# Fitting a nanobody to an S100-A6-like protein

The site on this amniote S100-A6-like protein posed a problem of mixed chemistry. Its helices presented leucines and small alanines among charged side chains, so a binder had to cover a greasy surface while accommodating the charges around it. All structures and binding outcomes here were computed, not measured.

Target: MALTPLDQALWCMVLTYHKYAKKDKKTLSKGELKELIQKELSLGAKLPEEKITELTEDLDKNKDEIISFPEFSSLLGALCMAYNEALQGAAPPCGTPDEDGGGPAGPGH

Starting nanobody: QVQLQQSGGGLVQAGGSLRLSCAASGRSFRTFFDGWFRQAPGKEREFVGGILVLFGEPTYADSVRGRFTISRDDAKATVYLQMNSLKPEDTAVYYCATLVRDRSNPTGPVERIWGQGTQVTVSS

In silico complex, binder last:
Amino acid sequence: MALTPLDQALWCMVLTYHKYAKKDKKTLSKGELKELIQKELSLGAKLPEEKITELTEDLDKNKDEIISFPEFSSLLGALCMAYNEALQGAAPPCGTPDEDGGGPAGPGH
Amino acid sequence: QVQLQQSGGGLVQAGGSLRLSCAASGRSFRTFFDGWFRQAPGKEREFVGGILVLFGEPTYADSVRGRFTISRDDAKATVYLQMNSLKPEDTAVYYCATLVRDRSNPTGPVERIWGQGTQVTVSS
């Protein structure tokens, strides 16, 4: 069954969470969330470590070193809202993994 | 409750510069986006520029790109709009807006909060 682009995006978000939840397959550690941010968000690869740490500590309010799926989902929602605001000022990279079956072209290639 | 306090507007001659500030205060919060908007008399409010706060990534409307610069001081929870090479067409009330969430509730709502507005007038 071919998924629509929005379904693909939703499933990718769910699967990405569980891809990085290696220790128990149900939840992310703070370290696993840091890795997820750095590797799966294009702008996240350039983030200073301190900023990623601050974000993960905000999400782990009960200090059990665990980021639940609802907390992860709420972070993604906040990021989507921020991207929506930014859309008015620039053409965002409509950077789906593929536009015609390939990854984003990337500048300089 | 989060409040935004704007400062820095005023009257300037064409070609001049101004710097606007927007400082957030209140309960402990996490900011996801800071933006600047403007509204000239008789026109719709329009986006000027903003910054994806988590990433430090600014964006700008085409009409101001190259002339305006957004920066943020995270420690002061303050975003700045440096406006250079001002034109009479830049005359407007400038509003900051921010997307925030209460840090005590990481699954809670993200809310947009507006500043009070500051007048910028550019004379020819």

Numbering runs sequentially along each chain, not by an antibody scheme. Each mutant was made from the working design, the best so far, and compared with it. All mutations were in the nanobody's binding loops, CDR1 to CDR3.

## Arginine 101 to alanine, threonine 107 to glutamate

This CDR3 mutant's predicted affinity sank below the starting design's. Arg101 had hydrogen-bonded to the backbone of target Ser74, and Thr107 had touched target Glu71 and Ser74. The new pose was uncertain, but alanine lacks that side-chain donor, and glutamate may have repelled Glu71.

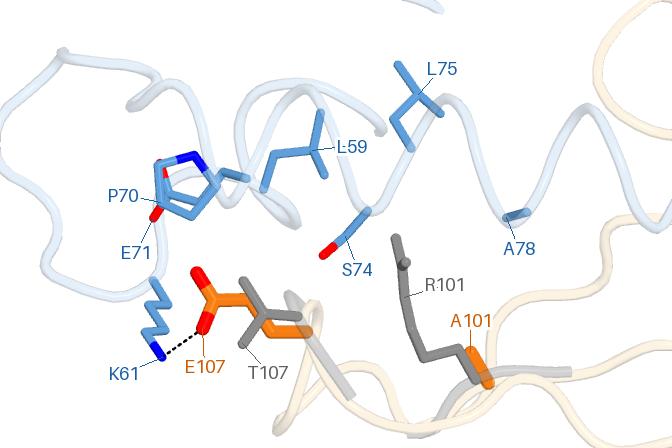
Arginine 101 to alanine and threonine 107 to glutamate near target Glu71 and Ser74, with old side chains gray, new ones orange and target residues blue. Each close-up shows one of several predicted models, with close polar atoms joined by dashes; some don't hold up in repeat predictions, and the text doesn't count them.

## Threonine 59 to asparagine, arginine 112 to lysine

With these mutations, the nanobody was predicted to bind about equally well. In CDR2, Thr59 had rested on target Ala90, whereas asparagine hydrogen-bonded to the backbones of Ala86 and Ala90. In CDR3, lysine preserved the salt bridge to target Glu85. Binder Phe55 lost target Leu47 and Leu79, perhaps offsetting the new bonds. Neither mutation was kept.

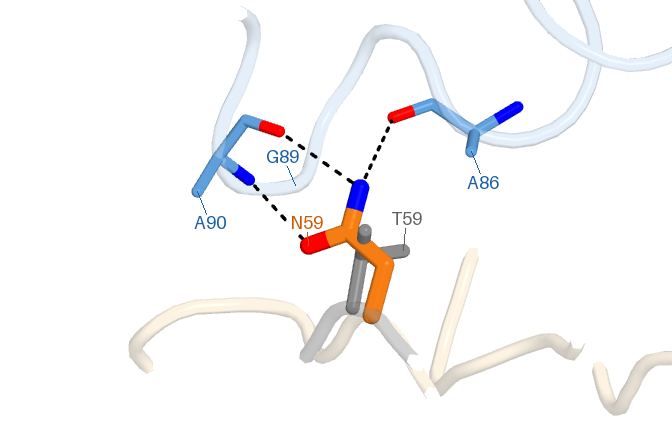
Threonine 59 to asparagine beside target Ala86, Gly89 and Ala90.

## Leucine 52 to serine, leucine 99 to phenylalanine

This pair produced far weaker predicted binding. Leu52 in CDR2 had covered target Ala82, Tyr83 and Ala86, and Leu99 in CDR3 had lain against target Met81 and Glu85. No reliable pose emerged, though small, polar serine plausibly left its nonpolar patch uncovered.

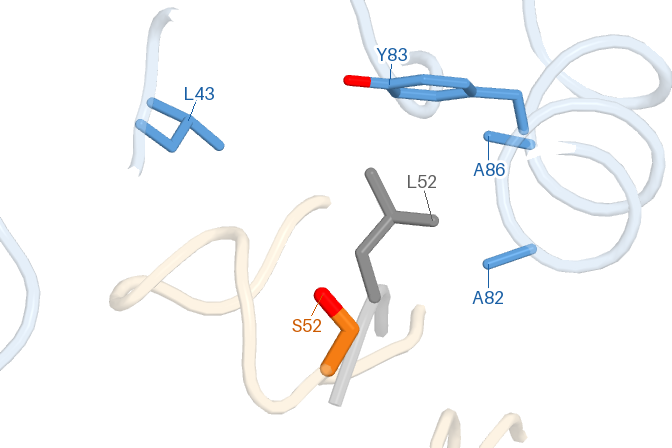
Leucine 52 to serine near target Ala82, Tyr83 and Ala86.

## Arginine 30 to aspartate, leucine 54 to phenylalanine

Our model estimated that these mutations diminished binding, and it could not place the mutant confidently. Arg30 in CDR1 had formed salt bridges with target Glu54 and Asp58, which aspartate would be expected to repel. Leu54 in CDR2 had met target Leu47 and Leu55, where a rigid ring may have fitted poorly.

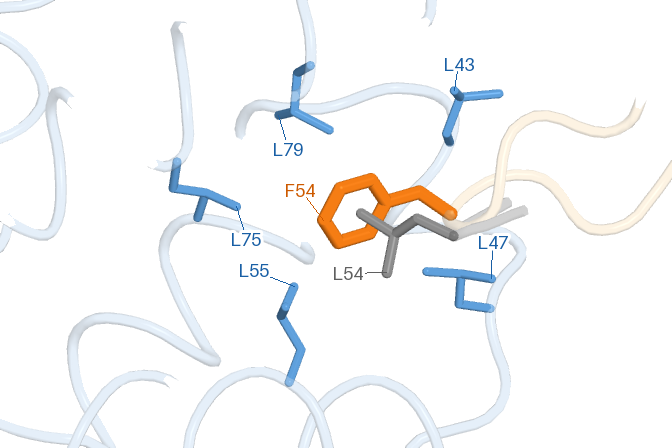
Leucine 54 to phenylalanine near target Leu47 and Leu55.

## Phenylalanine 32 to tryptophan, leucine 52 to isoleucine

Against the working design, this mutant was predicted to bind tighter. Phe32 in CDR1 had touched only target Ala78, but the larger indole also reached Leu55, Leu75 and Leu79. Isoleucine kept leucine's partners, and the neighboring binder Val53 gained a backbone hydrogen bond to target Lys51. Fuller burial of the leucines was the likeliest explanation, although neither mutation was tested alone. Both entered the working design.

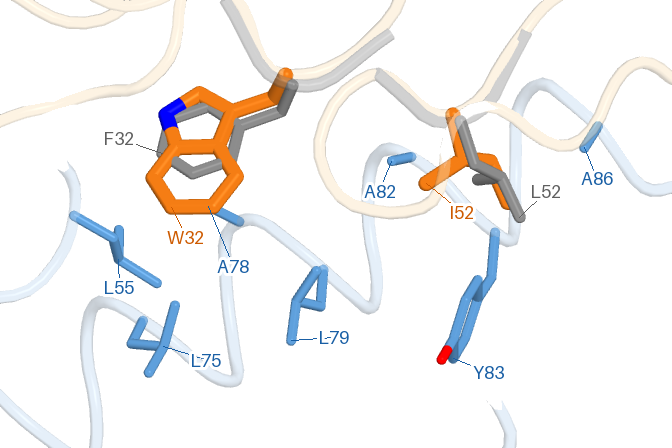
Phenylalanine 32 to tryptophan and leucine 52 to isoleucine among target Leu55, Leu75, Ala78, Leu79, Ala82 and Tyr83.

## Isoleucine 52 to phenylalanine, valine 110 to leucine

The predicted affinity of this mutant fell below the working design's. Phe52 added target Leu43 to isoleucine's contacts, while Leu110 in CDR3 stayed on target Ala78 and Met81. However, binder Leu54 lost target Leu79, and binder Phe55 lost target Tyr83. The extra bulk may have nudged CDR2 out of place.

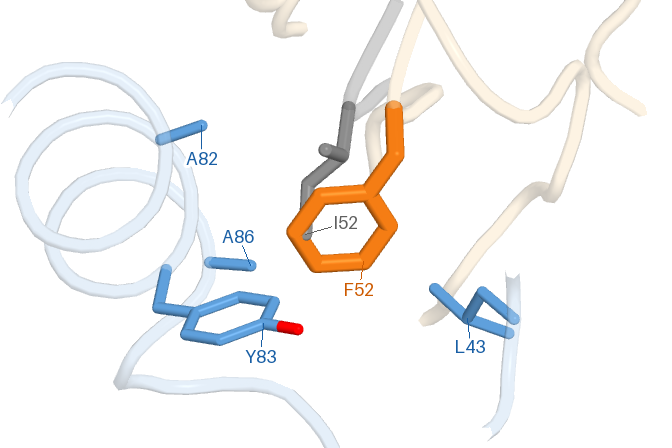
Isoleucine 52 to phenylalanine near target Leu43, Ala82, Tyr83 and Ala86.

## Threonine 59 to tryptophan, leucine 99 to isoleucine

With these mutations, the nanobody was expected to bind worse. Trp59 traded threonine's contacts with target Gly89 and Ala90 for Ala86, which binder Phe33 and Ile52 no longer touched. Ile99 retained leucine's partners. The indole may have crowded its neighbors off the helix.

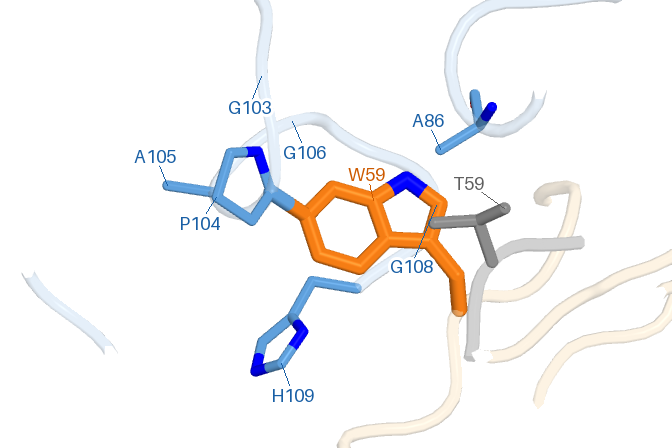
Threonine 59 to tryptophan near target Ala86 and the target's C-terminal tail.

## Leucine 54 to phenylalanine, leucine 99 to methionine

These substitutions gave weaker modelled binding. Leu54 had reached target Leu47, Leu55 and Leu79, but phenylalanine held only Leu55, and the backbone hydrogen bonds from binder positions 53 and 54 to target Lys51 disappeared. Met99 kept the old contacts, suggesting that the ring was the poorer fit.

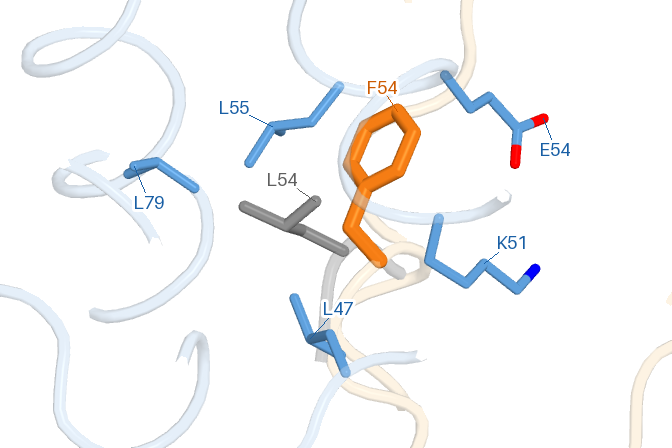
Leucine 54 to phenylalanine near target Leu47, Lys51, Leu55 and Leu79.

## Proline 58 to threonine, threonine 59 to histidine

Our model estimated that this CDR2 pair greatly boosted binding. His59 lay on target Ala86 and Ala90, where threonine had met Gly89 and Ala90. Position 58 had no lasting contact before or after, yet the adjacent binder Glu57 now packed against and hydrogen-bonded to target Tyr83. Framework Phe47 also gained target Ala86, while Ile52 lost it. Removing proline may have let the backbone settle, or histidine may have fitted the helix end better. Both mutations were carried forward.

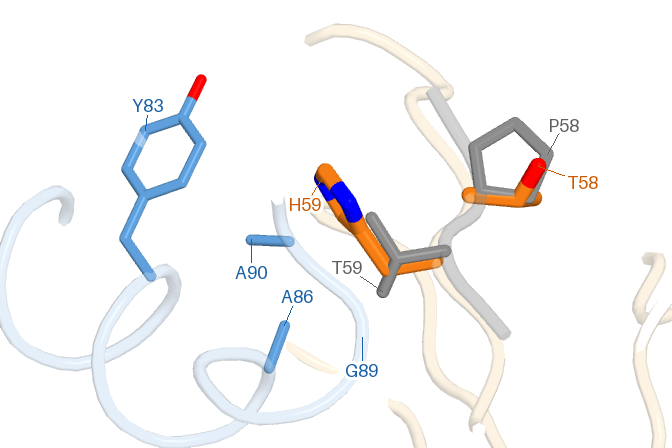
Proline 58 to threonine and threonine 59 to histidine near target Tyr83, Ala86 and Ala90.

## Arginine 30 to valine, threonine 107 to serine

Beside the new working design, this mutant was predicted to bind more weakly. Val30 touched target Asp58 but could not replace arginine's salt bridge, and it missed Leu55. Ser107, lacking threonine's methyl group, only grazed target Pro70 and Glu71. Either loss could have mattered.

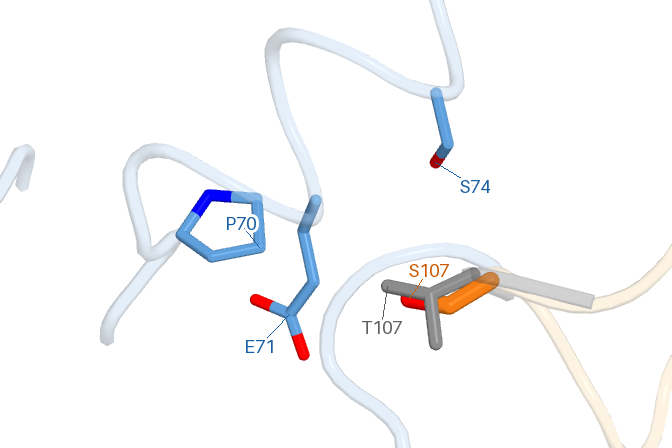
Threonine 107 to serine beside target Pro70, Glu71 and Ser74.

## Phenylalanine 33 to tryptophan, leucine 99 to glutamate

This mutant's computed affinity dropped below the working design's. In CDR1, Trp33 kept target Ala82 and Glu85 but lost Ala86. Glu99 gave up target Met81 and put a negative charge beside Glu85, a likely source of repulsion. Binder Glu57 also let go of target Tyr83.

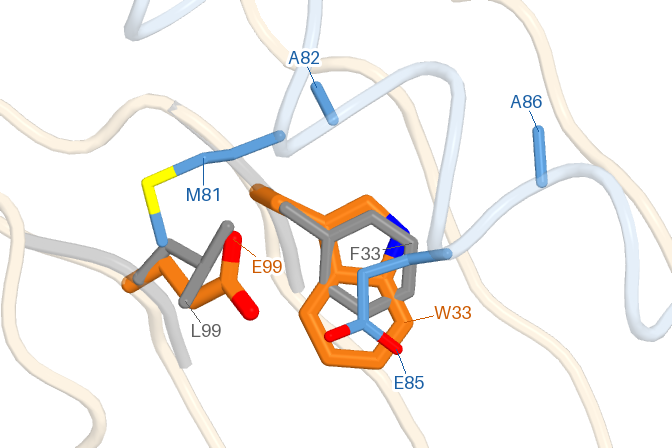
Phenylalanine 33 to tryptophan and leucine 99 to glutamate near target Met81, Ala82, Glu85 and Ala86.

## Phenylalanine 33 to glutamine, isoleucine 52 to glutamate

With this pair, the nanobody was predicted to bind far worse, and its placement was uncertain. Both original side chains had covered target Ala82, with Phe33 extending to Ala86 and Ile52 to Tyr83. Burying an amide and a carboxylate there would probably have shed water with little compensation.

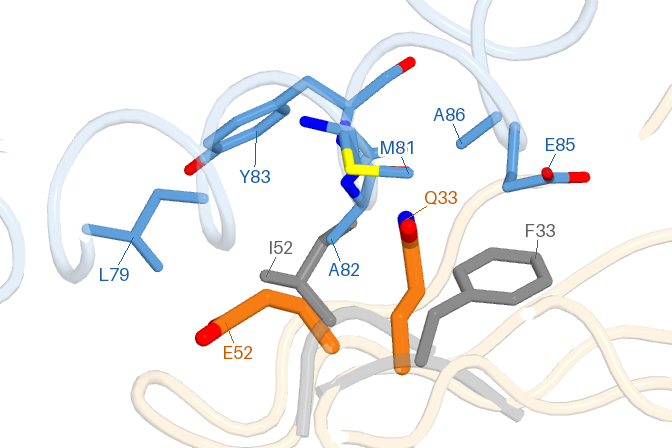
Phenylalanine 33 to glutamine and isoleucine 52 to glutamate, laid onto the working design's pose near target Ala82, Tyr83 and Ala86.

## Leucine 99 to glutamate, arginine 103 to tyrosine

These CDR3 mutations yielded much weaker predicted binding, with no dependable pose. Arg103 had formed salt bridges with target Glu54 and Asp58, which neutral tyrosine could not supply. Glu99 presumably faced target Glu85 again, so both changes worked against charge complementarity.

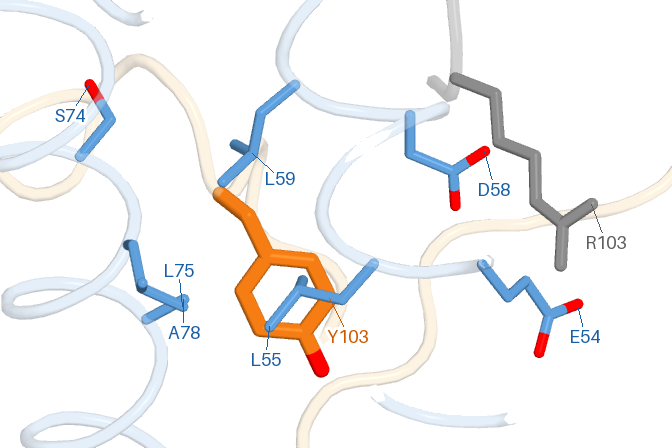
Arginine 103 to tyrosine, laid onto the working design's pose near target Glu54 and Asp58.

## Leucine 99 to phenylalanine, arginine 101 to serine

Our model estimated that these mutations sharply diminished binding. Phe99 retained target Glu85 but lost Met81. Ser101 made no persistent contact, probably being too short to reach the backbone of target Ser74 as arginine had.

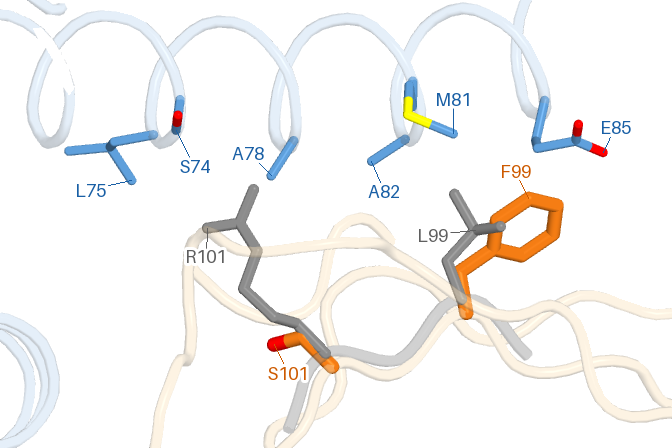
Leucine 99 to phenylalanine and arginine 101 to serine near target Ser74, Met81 and Glu85.

## Arginine 30 to tryptophan, glutamate 57 to threonine

Relative to the working design, this mutant was expected to bind less tightly. Trp30 spread over target Glu54, Leu55 and Asp58 but gave up the salt bridge. Thr57 kept target Leu43 while losing both packing and the hydrogen bond with Tyr83. The added aromatic surface apparently did not repay these losses.

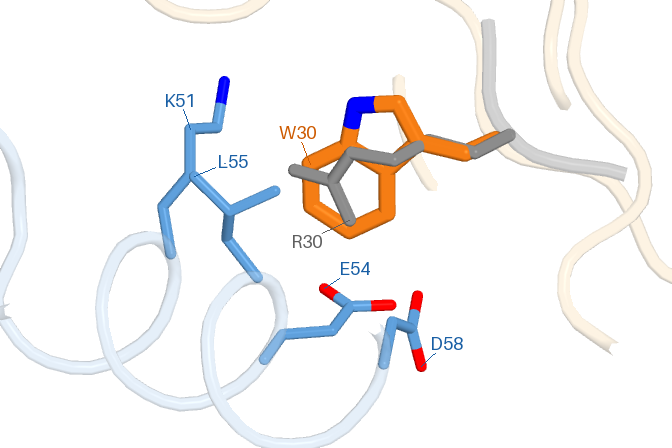
Arginine 30 to tryptophan beside target Glu54, Leu55 and Asp58.

## Phenylalanine 55 to threonine, arginine 101 to leucine

The predicted affinity of this mutant sank far below the working design's. Phe55 in CDR2 had nestled among target Leu41, Leu43, Leu47 and Tyr83, whereas threonine reached only Leu43. Leu101 lost arginine's hold on target Ser74, and binder Glu57 lost its bond to target Tyr83. Two separate anchors seemed to have loosened together.

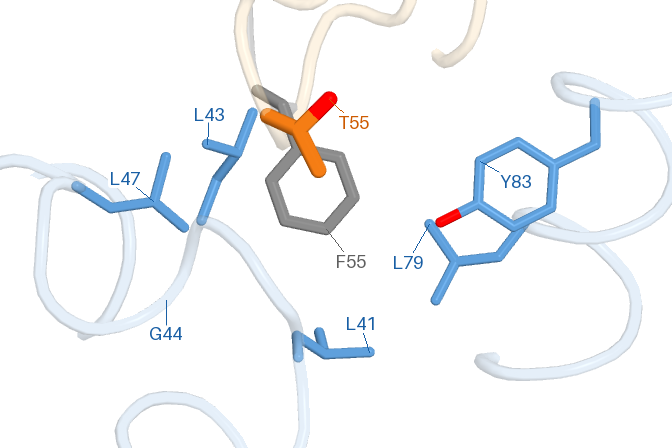
Phenylalanine 55 to threonine among target Leu41, Leu43, Leu47 and Tyr83.

## Arginine 101 to phenylalanine, threonine 107 to valine

With these mutations, the nanobody was predicted to bind far worse. Phe101 found no stable partner, and Val107 kept target Glu71 but lost Pro70. Since large and small replacements had fared poorly alike, arginine's hydrogen bond to target Ser74 probably mattered more than bulk. The working design stood.

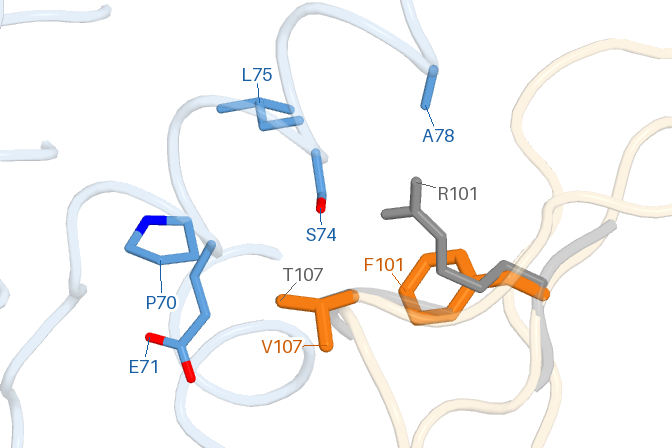
Arginine 101 to phenylalanine and threonine 107 to valine near target Pro70, Glu71 and Ser74.

## The resulting design and the target's preferences

The best design carried phenylalanine 32 to tryptophan, leucine 52 to isoleucine, proline 58 to threonine and threonine 59 to histidine. It was predicted to bind far better than the start, with a confidently modelled interface.

Final nanobody: QVQLQQSGGGLVQAGGSLRLSCAASGRSFRTWFDGWFRQAPGKEREFVGGIIVLFGETHYADSVRGRFTISRDDAKATVYLQMNSLKPEDTAVYYCATLVRDRSNPTGPVERIWGQGTQVTVSS

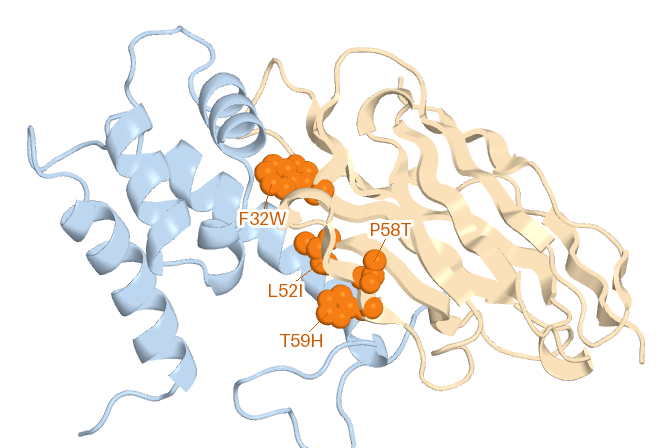
The final complex, with the target pale blue, the binder pale orange and side chains that differ from the start as orange spheres.

Because mutations came in pairs, preferences at single positions remained inferences. The predictions favored a closely fitted hydrophobic center, with binder Trp32 over target Leu55, Leu75, Ala78 and Leu79, and binder Leu54 and Phe55 in the adjoining leucine cluster. Along the target helix from Met81 to Ala86, they favored phenylalanine at binder position 33 and medium aliphatic side chains at 52 and 99.

Around that center, they favored binder Arg30 and Arg103 facing target Glu54 and Asp58, Arg101 reaching the backbone of target Ser74, and Thr107 against target Pro70 and Glu71. Either arginine or lysine at binder position 112 could pair with target Glu85. The Thr58 and His59 combination was favored near the helix end, with binder Glu57 bonded to target Tyr83.

The predictions argued against acids beside the target's carboxylates, polar groups on its hydrophobic patches, and removal of the arginines at 30, 101 and 103. Added bulk appeared useful at position 32, where there were leucines left to reach, but larger aromatic side chains at 33, 52, 54 and 99, or tryptophan at 59, accompanied weaker predicted binding.